Substitutions in a minibinder against a DHHA1 domain-containing protein

The binder covers a patch of helices, strands and loops on its target, a DHHA1 domain-containing protein. Leucines, phenylalanines and a tyrosine share this surface with serines, asparagines and a few charged residues. All structures and outcomes here are computed, and none has been measured in an experiment.

Target sequence: MGYCLSEKLEVLPEYHTAIMSLSIEELDKFNFKKGDTEGFVNYALSINDVVFTAFFIQYDERVKISFRSLKDFRANLLSVKHFNGGGHINAAGGMYEGTLEEAIAKLKKVLPEFKEELIANC

Starting minibinder, 70 residues: SPKELIEEYMKKYPTASKKEMLKILEEFRGYLSEKHYEKVKNIIKNGRDEGIPVLFILLIIKHFIKEDNQ

Computed backbone of the complex, before any changes:
Amino acid sequence: MGYCLSEKLEVLPEYHTAIMSLSIEELDKFNFKKGDTEGFVNYALSINDVVFTAFFIQYDERVKISFRSLKDFRANLLSVKHFNGGGHINAAGGMYEGTLEEAIAKLKKVLPEFKEELIANC
Amino acid sequence: SPKELIEEYMKKYPTASKKEMLKILEEFRGYLSEKHYEKVKNIIKNGRDEGIPVLFILLIIKHFIKEDNQ
């Protein structure tokens, strides 16, 4: 019966990043509204030493991603470069053609490229 | 155990009001540092009044419990 919460929030301390993921079915189960993803990513920015958050939502054949950041970390640059996205410095969106696991793995692969910028904004 | 409490509240409350979330938080006070307790309390207080997905708050609580017990 238990629902495994550890799979839905992962913190990468060396990259000052929190990663969250939900399926469409989980969004319905938890009564998520359009604005709730903004609330969710903001909650994650309250974690100690987290500068950057990514919220992955699994649709059928693609993953929609919401990025948020603190201070001068350019979340939109990461999104434009790696996730076919765009947005504002501290609030950006992205998209990934594939599975939730593949999208998260891609973020983990590219995070080292931004490590100094993440540390600078702690 | 905090794991059992988290699972119970997930089952019982898919959403909650701000007042209900604050009551839920009190169940976890003994597992959290004062710093993290106040942080979660402020997050709830600054959030909306109704229909808060309980998942949000429980994930943060779970993370802070892990930090406080490392």

Each trial is made from the baseline, the best design so far, and compared with it. Target residues are marked as such, and all others belong to the binder. The starting design cannot be placed on the target with confidence, so it offers no contacts for comparison.

1. I'd call P14T+H36Y+K62V about neutral for predicted binding. T14, in a loop, rests against target F30 and N31, and V62 in helix 4 meets target L5, while Y36 in helix 3 finds no lasting partner. These contacts bring no clear gain, and the baseline stays.

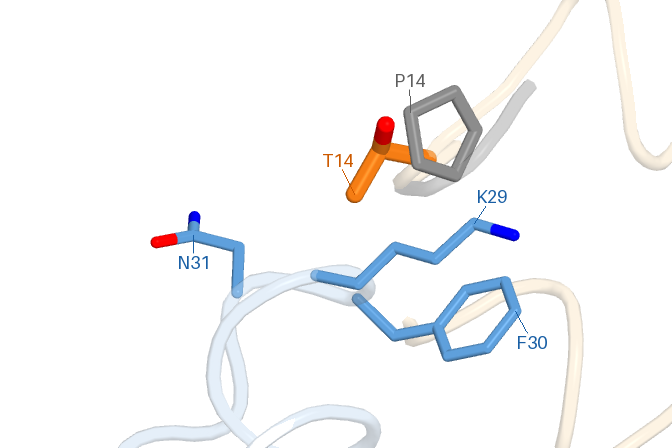
P14T near target K29, F30 and N31, with the old side chain gray, the new one orange and target residues blue. Throughout, dashed lines are the polar contacts of just the one model drawn; the discussion ignores those that don't recur across predictions.

2. Think of P14G+E26D+R48K as roughly neutral for modelled binding. G14, lacking a side chain, only grazes target F30, and loop residue K48 brushes target D36. D26 in helix 2 makes no consistent contact. None is kept.

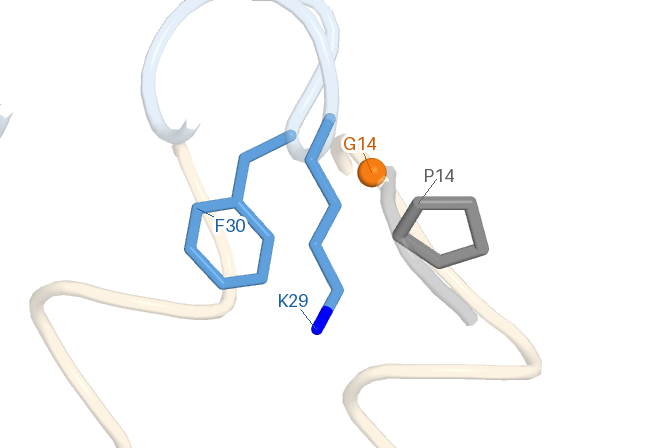
P14G near target K29 and F30.

3. Consider L59K. Relative to the baseline, predicted affinity is lowered. A hydrophobic side chain in helix 4 becomes charged, but neither design has a reliable placement, so contacts cannot explain the loss. Leucine stays.

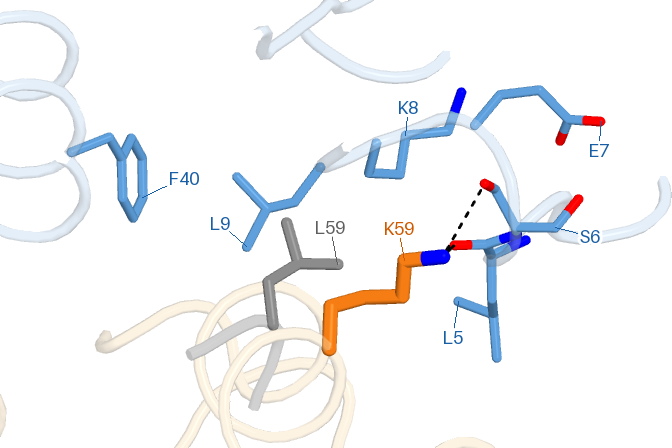
L59K near target L5, K8, L9 and F40.

4. The I43N change seems to help predicted binding. In helix 3, N43 lies against target Y43 and hydrogen-bonds to target S46. Its amide offers a bond that isoleucine's side chain cannot, which may help settle the binder in one position. This becomes the baseline.

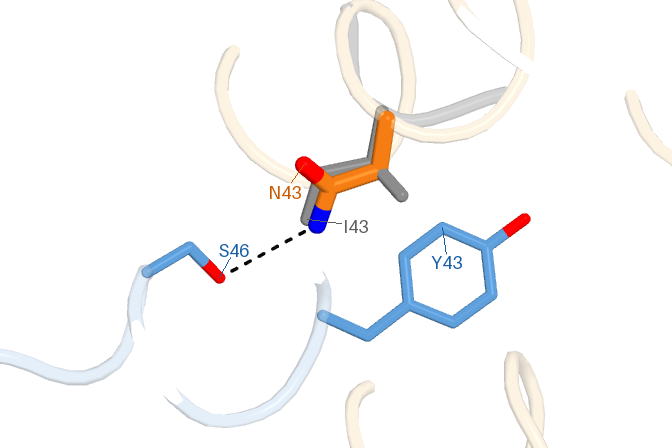
I43N beside target Y43 and S46.

5. Where Y13F+F56Y+I60M is made, predicted affinity falls sharply. In the baseline, Y13 only skims target F30, but in helix 4, F56 nestles among target F32, D36, F40 and Y43, and I60 meets target Y43 and I47. The variant loses any dependable placement and is dropped. Burying a hydroxyl at 56 may be costly, though no substitution is isolated.

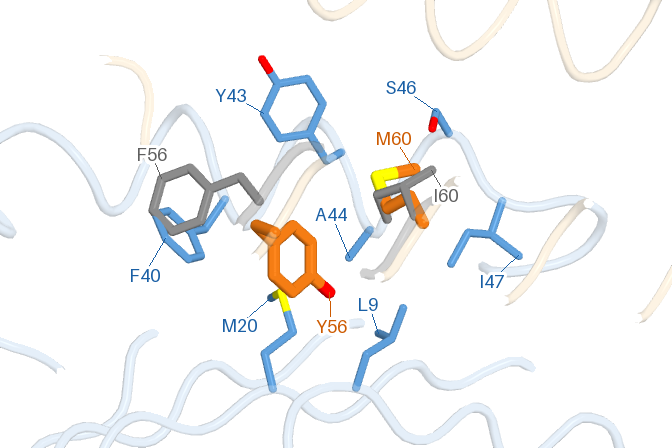
F56Y+I60M near target L9, M20, F40, Y43 and I47.

6. I'd call R48K neutral for predicted binding. Arginine and lysine both form a salt bridge with target D36, suggesting that either positive side chain serves. The baseline is unchanged.

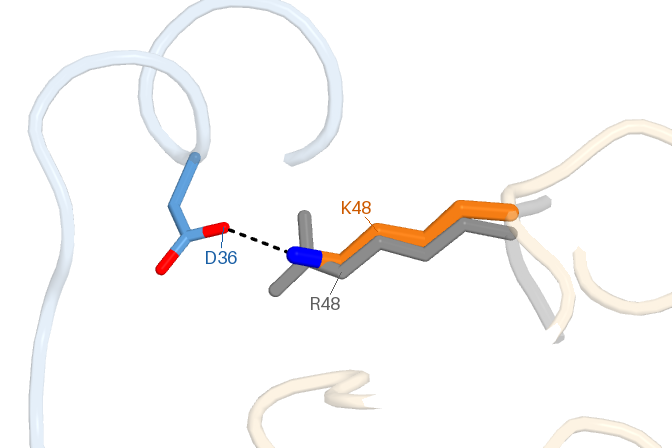
R48K beside target D36.

7. Think of K62S as a neutral substitution in the model. K62 leans on target L5 and S6, whereas the shorter serine hardly reaches target L5. The lost packing apparently contributes little. K62 stays.

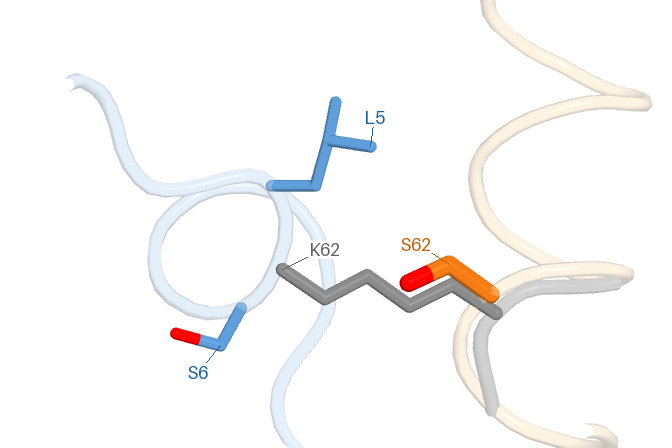
K62S beside target L5 and S6.

8. Consider N43Y+L59F+K62S. Expected affinity is greatly lowered, and the binder's placement becomes uncertain. In the baseline, N43 bonds to target S46, and L59 fits among target L5, K8, L9 and F40. Since K62S alone is tolerated, the likelier cause is one or both bulky rings. The set is discarded.

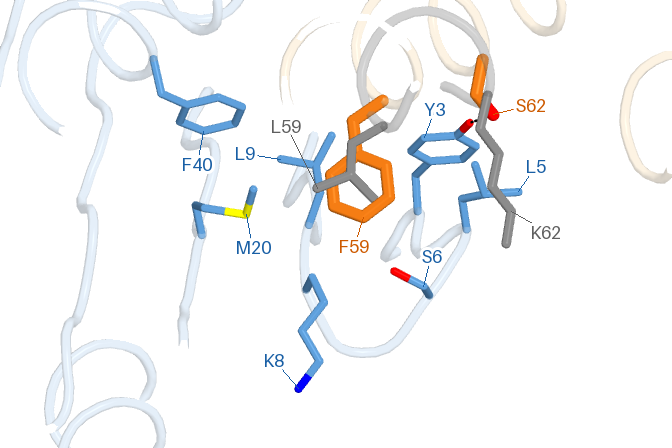
L59F+K62S near target L5, S6, K8, L9 and F40.

9. The L59E change seems to hurt predicted binding badly. Leucine's contacts with target L5, K8, L9 and F40 give way to a complex the model cannot settle. Lysine also fares poorly here, so this largely hydrophobic patch probably resists burying a charge of either sign. L59 stays.

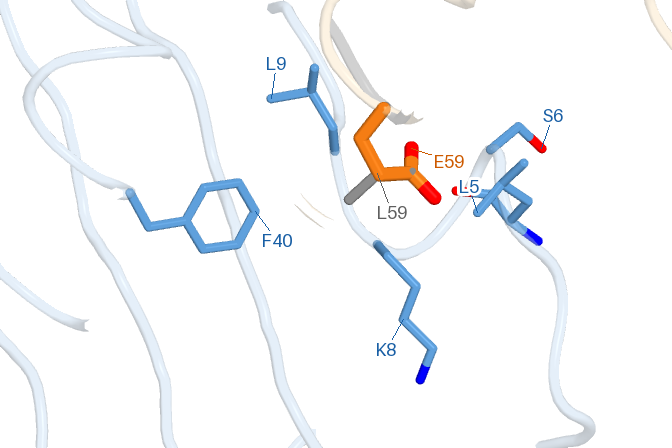
L59E laid onto the baseline's pose, near target L5, K8, L9 and F40.

10. Where L55K+F56L is made, modelled affinity drops steeply. L55 normally covers target F30, and F56 sits against target F32, D36, F40 and Y43. The variant has no trustworthy placement and is set aside. A charge beside a ring, a smaller side chain in the aromatic cluster, or both could be responsible.

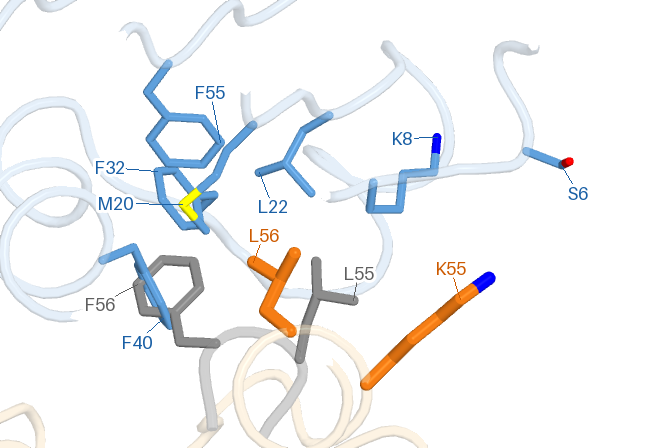
L55K+F56L near target M20, L22, F32, F40 and F55.

11. I'd call K3L+N43I+R48K a loser for predicted binding. Position 3 in helix 1 has no stable contact either way, and K48 keeps the bridge to target D36. I43 touches target Y43 and S46 but gives up the hydrogen bond, the likeliest cause given trial 4. The baseline holds.

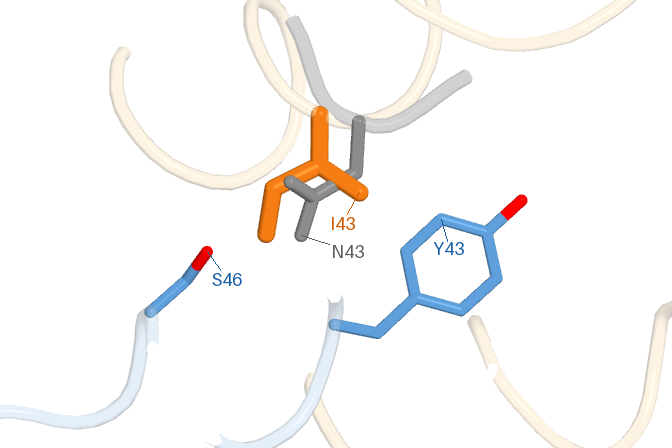
N43I beside target Y43 and S46.

12. Think of K3L+R48K+K66Q as an upgrade to predicted binding. Positions 3 and 66 do not steadily engage the target before or after, and the bridge to target D36 persists, so direct contacts do not explain the gain. Elsewhere, P53 picks up target F32 and F40 and V54 picks up target F30, while M10 loses its packing against target F30 and F56 leaves target D36 and Y43. All three substitutions enter the baseline, with no single one credited.

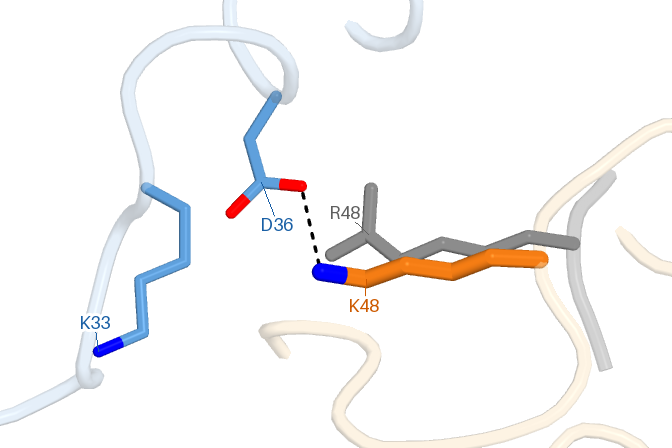
R48K near target K33 and D36.

13. Consider E38Q+E67I. Computed affinity is lowered by a wide margin. Position 38 has no regular partner in either form, but I67 cannot make the hydrogen bond that E67 forms with target N48. K35 also loses its bond to target N48, P53 leaves target F40, and F56 leaves target K8 while regaining target Y43. The disturbance seems to spread across the interface, and the pair is rejected.

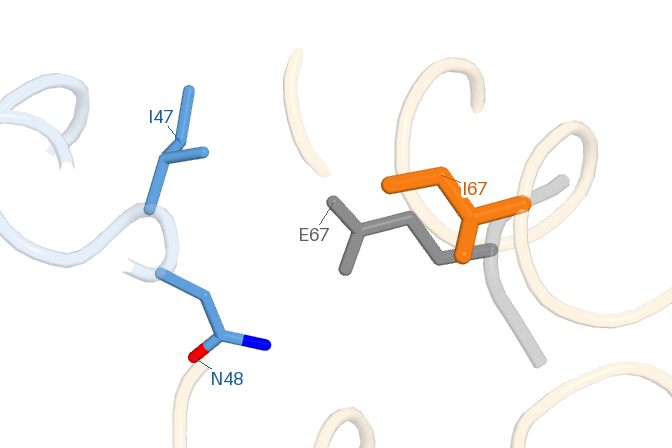
E67I beside target I47 and N48.

14. The H36E change seems to hurt modelled binding severely. H36 hydrogen-bonds to target N48, whereas E36 holds no steady contact. Again K35 parts from target N48, P53 from target F40 and F56 from target K8. New contacts from F56 to target D36 and Y43 apparently fail to compensate. The baseline stands.

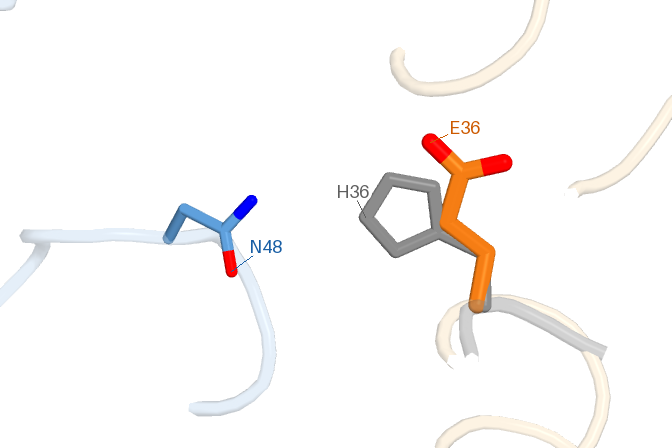
H36E beside target N48.

15. Where K12E+H36E is made, predicted affinity climbs, and both join the baseline. E36 just brushes target N48, and the hydrogen bonds to it from positions 35 and 36 are again gone, so their loss alone cannot explain trial 14. T15 gains target N31 and F56 gains target L9, while V54 loses target F30 and I57 loses target Y43. Only K12E separates the two trials, yet position 12 in helix 1 has no lasting contact in either form. Its effect alongside E36 is presumably indirect.

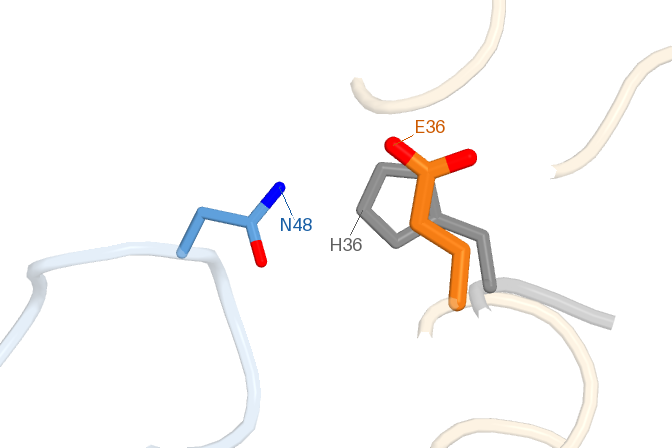
H36E with target N48.

16. I'd call M10I+N43L+E67V a loser for expected binding. I10 sits more firmly on target L5 and F30 than M10 does, and I57 regains target Y43. L43 keeps the packing and backbone hydrogen bond with target Y43 but loses the bond to target S46, and V67 loses the bond to target N48. Extra packing seems a poor trade for these polar links, and nothing is kept.

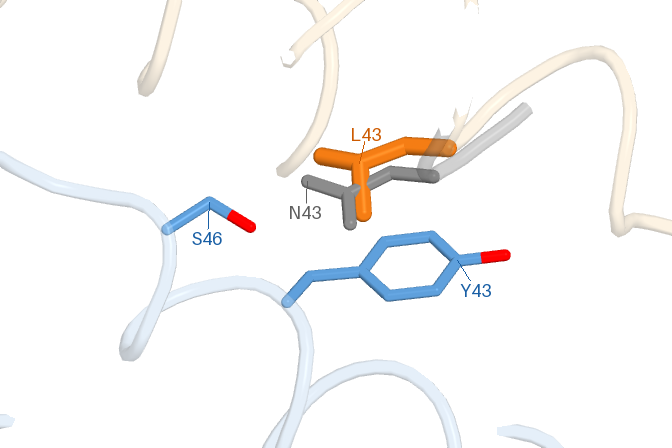
N43L beside target Y43 and S46.

17. Think of K11F+K39S+F64T as a downgrade to computed binding. Position 11 makes no persistent contact either way. S39 still bonds to the backbone of target S46 but loses lysine's packing there and its bond to target N48, and T64 gives up target I47. Among other shifts, K48 trades its salt bridge with target D36 for a bond to that residue's backbone. Shorter side chains at 39 and 64 may simply lack reach. The baseline remains.

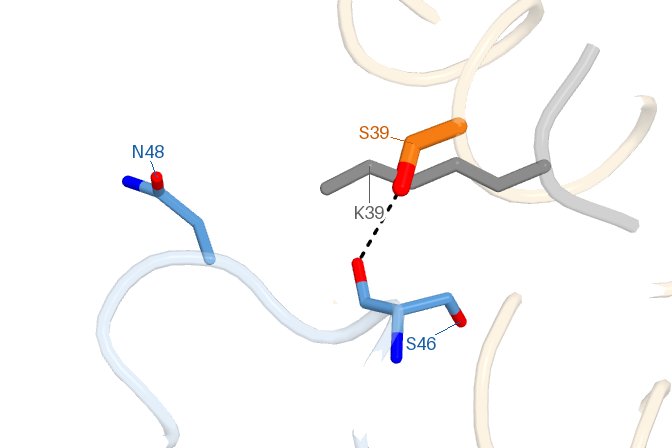
K39S beside target S46 and N48.

18. Consider E38Q+N43I+Q66K. Predicted affinity is far below the baseline's. Positions 38 and 66 lack steady contacts in both designs. I43 still rests on target Y43 but loses both the backbone hydrogen bond to it and the bond to target S46. This fits the earlier preference for asparagine, although the other substitutions may add to the loss. None is carried forward.

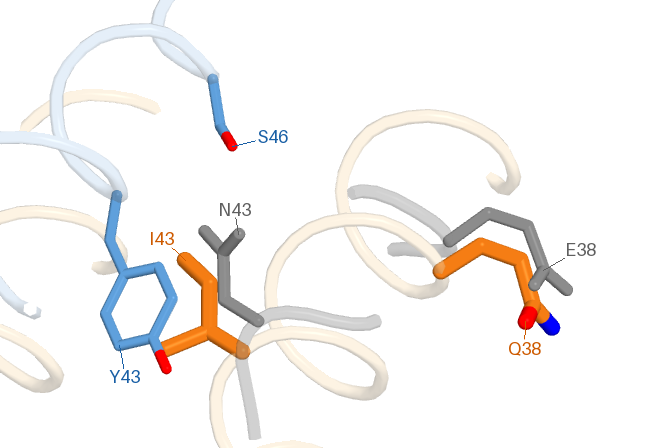
E38Q+N43I with target Y43 and S46.

The best design is the one from trial 15, which differs from the start by K3L+K12E+H36E+I43N+R48K+K66Q. It is predicted to bind far better than the starting design, and its interface is modelled with confidence.

Final sequence: SPLELIEEYMKEYPTASKKEMLKILEEFRGYLSEKEYEKVKNNIKNGKDEGIPVLFILLIIKHFIQEDNQ

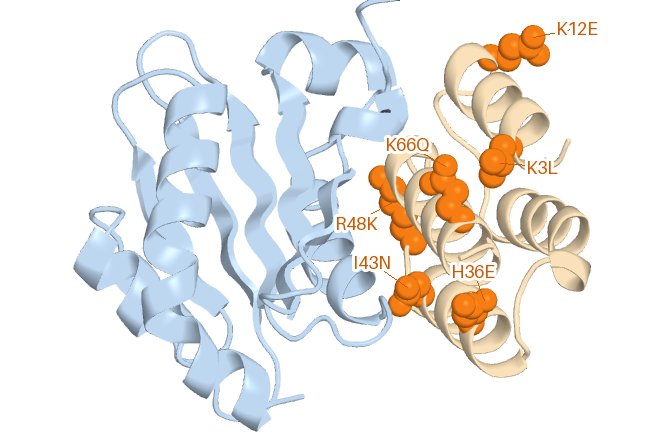
The final complex, with the target pale blue, the binder pale orange and side chains that differ from the start as orange spheres.

Against this target, the predictions favor a hydrophobic face on helix 4. F56 sits among target K8, L9, M20, L22, F32, F40 and F55, and L59 meets target L5, K8 and L9. Around them, L55 covers target F30, P53 and I57 touch target F40, and I60 and F64 cover target I47. The case for leucine at 59 is the most direct, since 55, 56, 60 and 64 change only in combinations, and 53 and 57 are never varied.

Beside that face, the predictions favor polar partners: above all asparagine at 43 for target S46, then a positive side chain at 48 for target D36 and, less certainly, K39 and E67 for target N48. Position 62 tolerates a smaller side chain. They disfavor charge at 59, hydrophobic replacements at 43 or 67, and combinations that resize the hydrophobic face or make it more polar. Substitutions away from the interface are best judged in context, since K12E reverses the predicted outcome of H36E.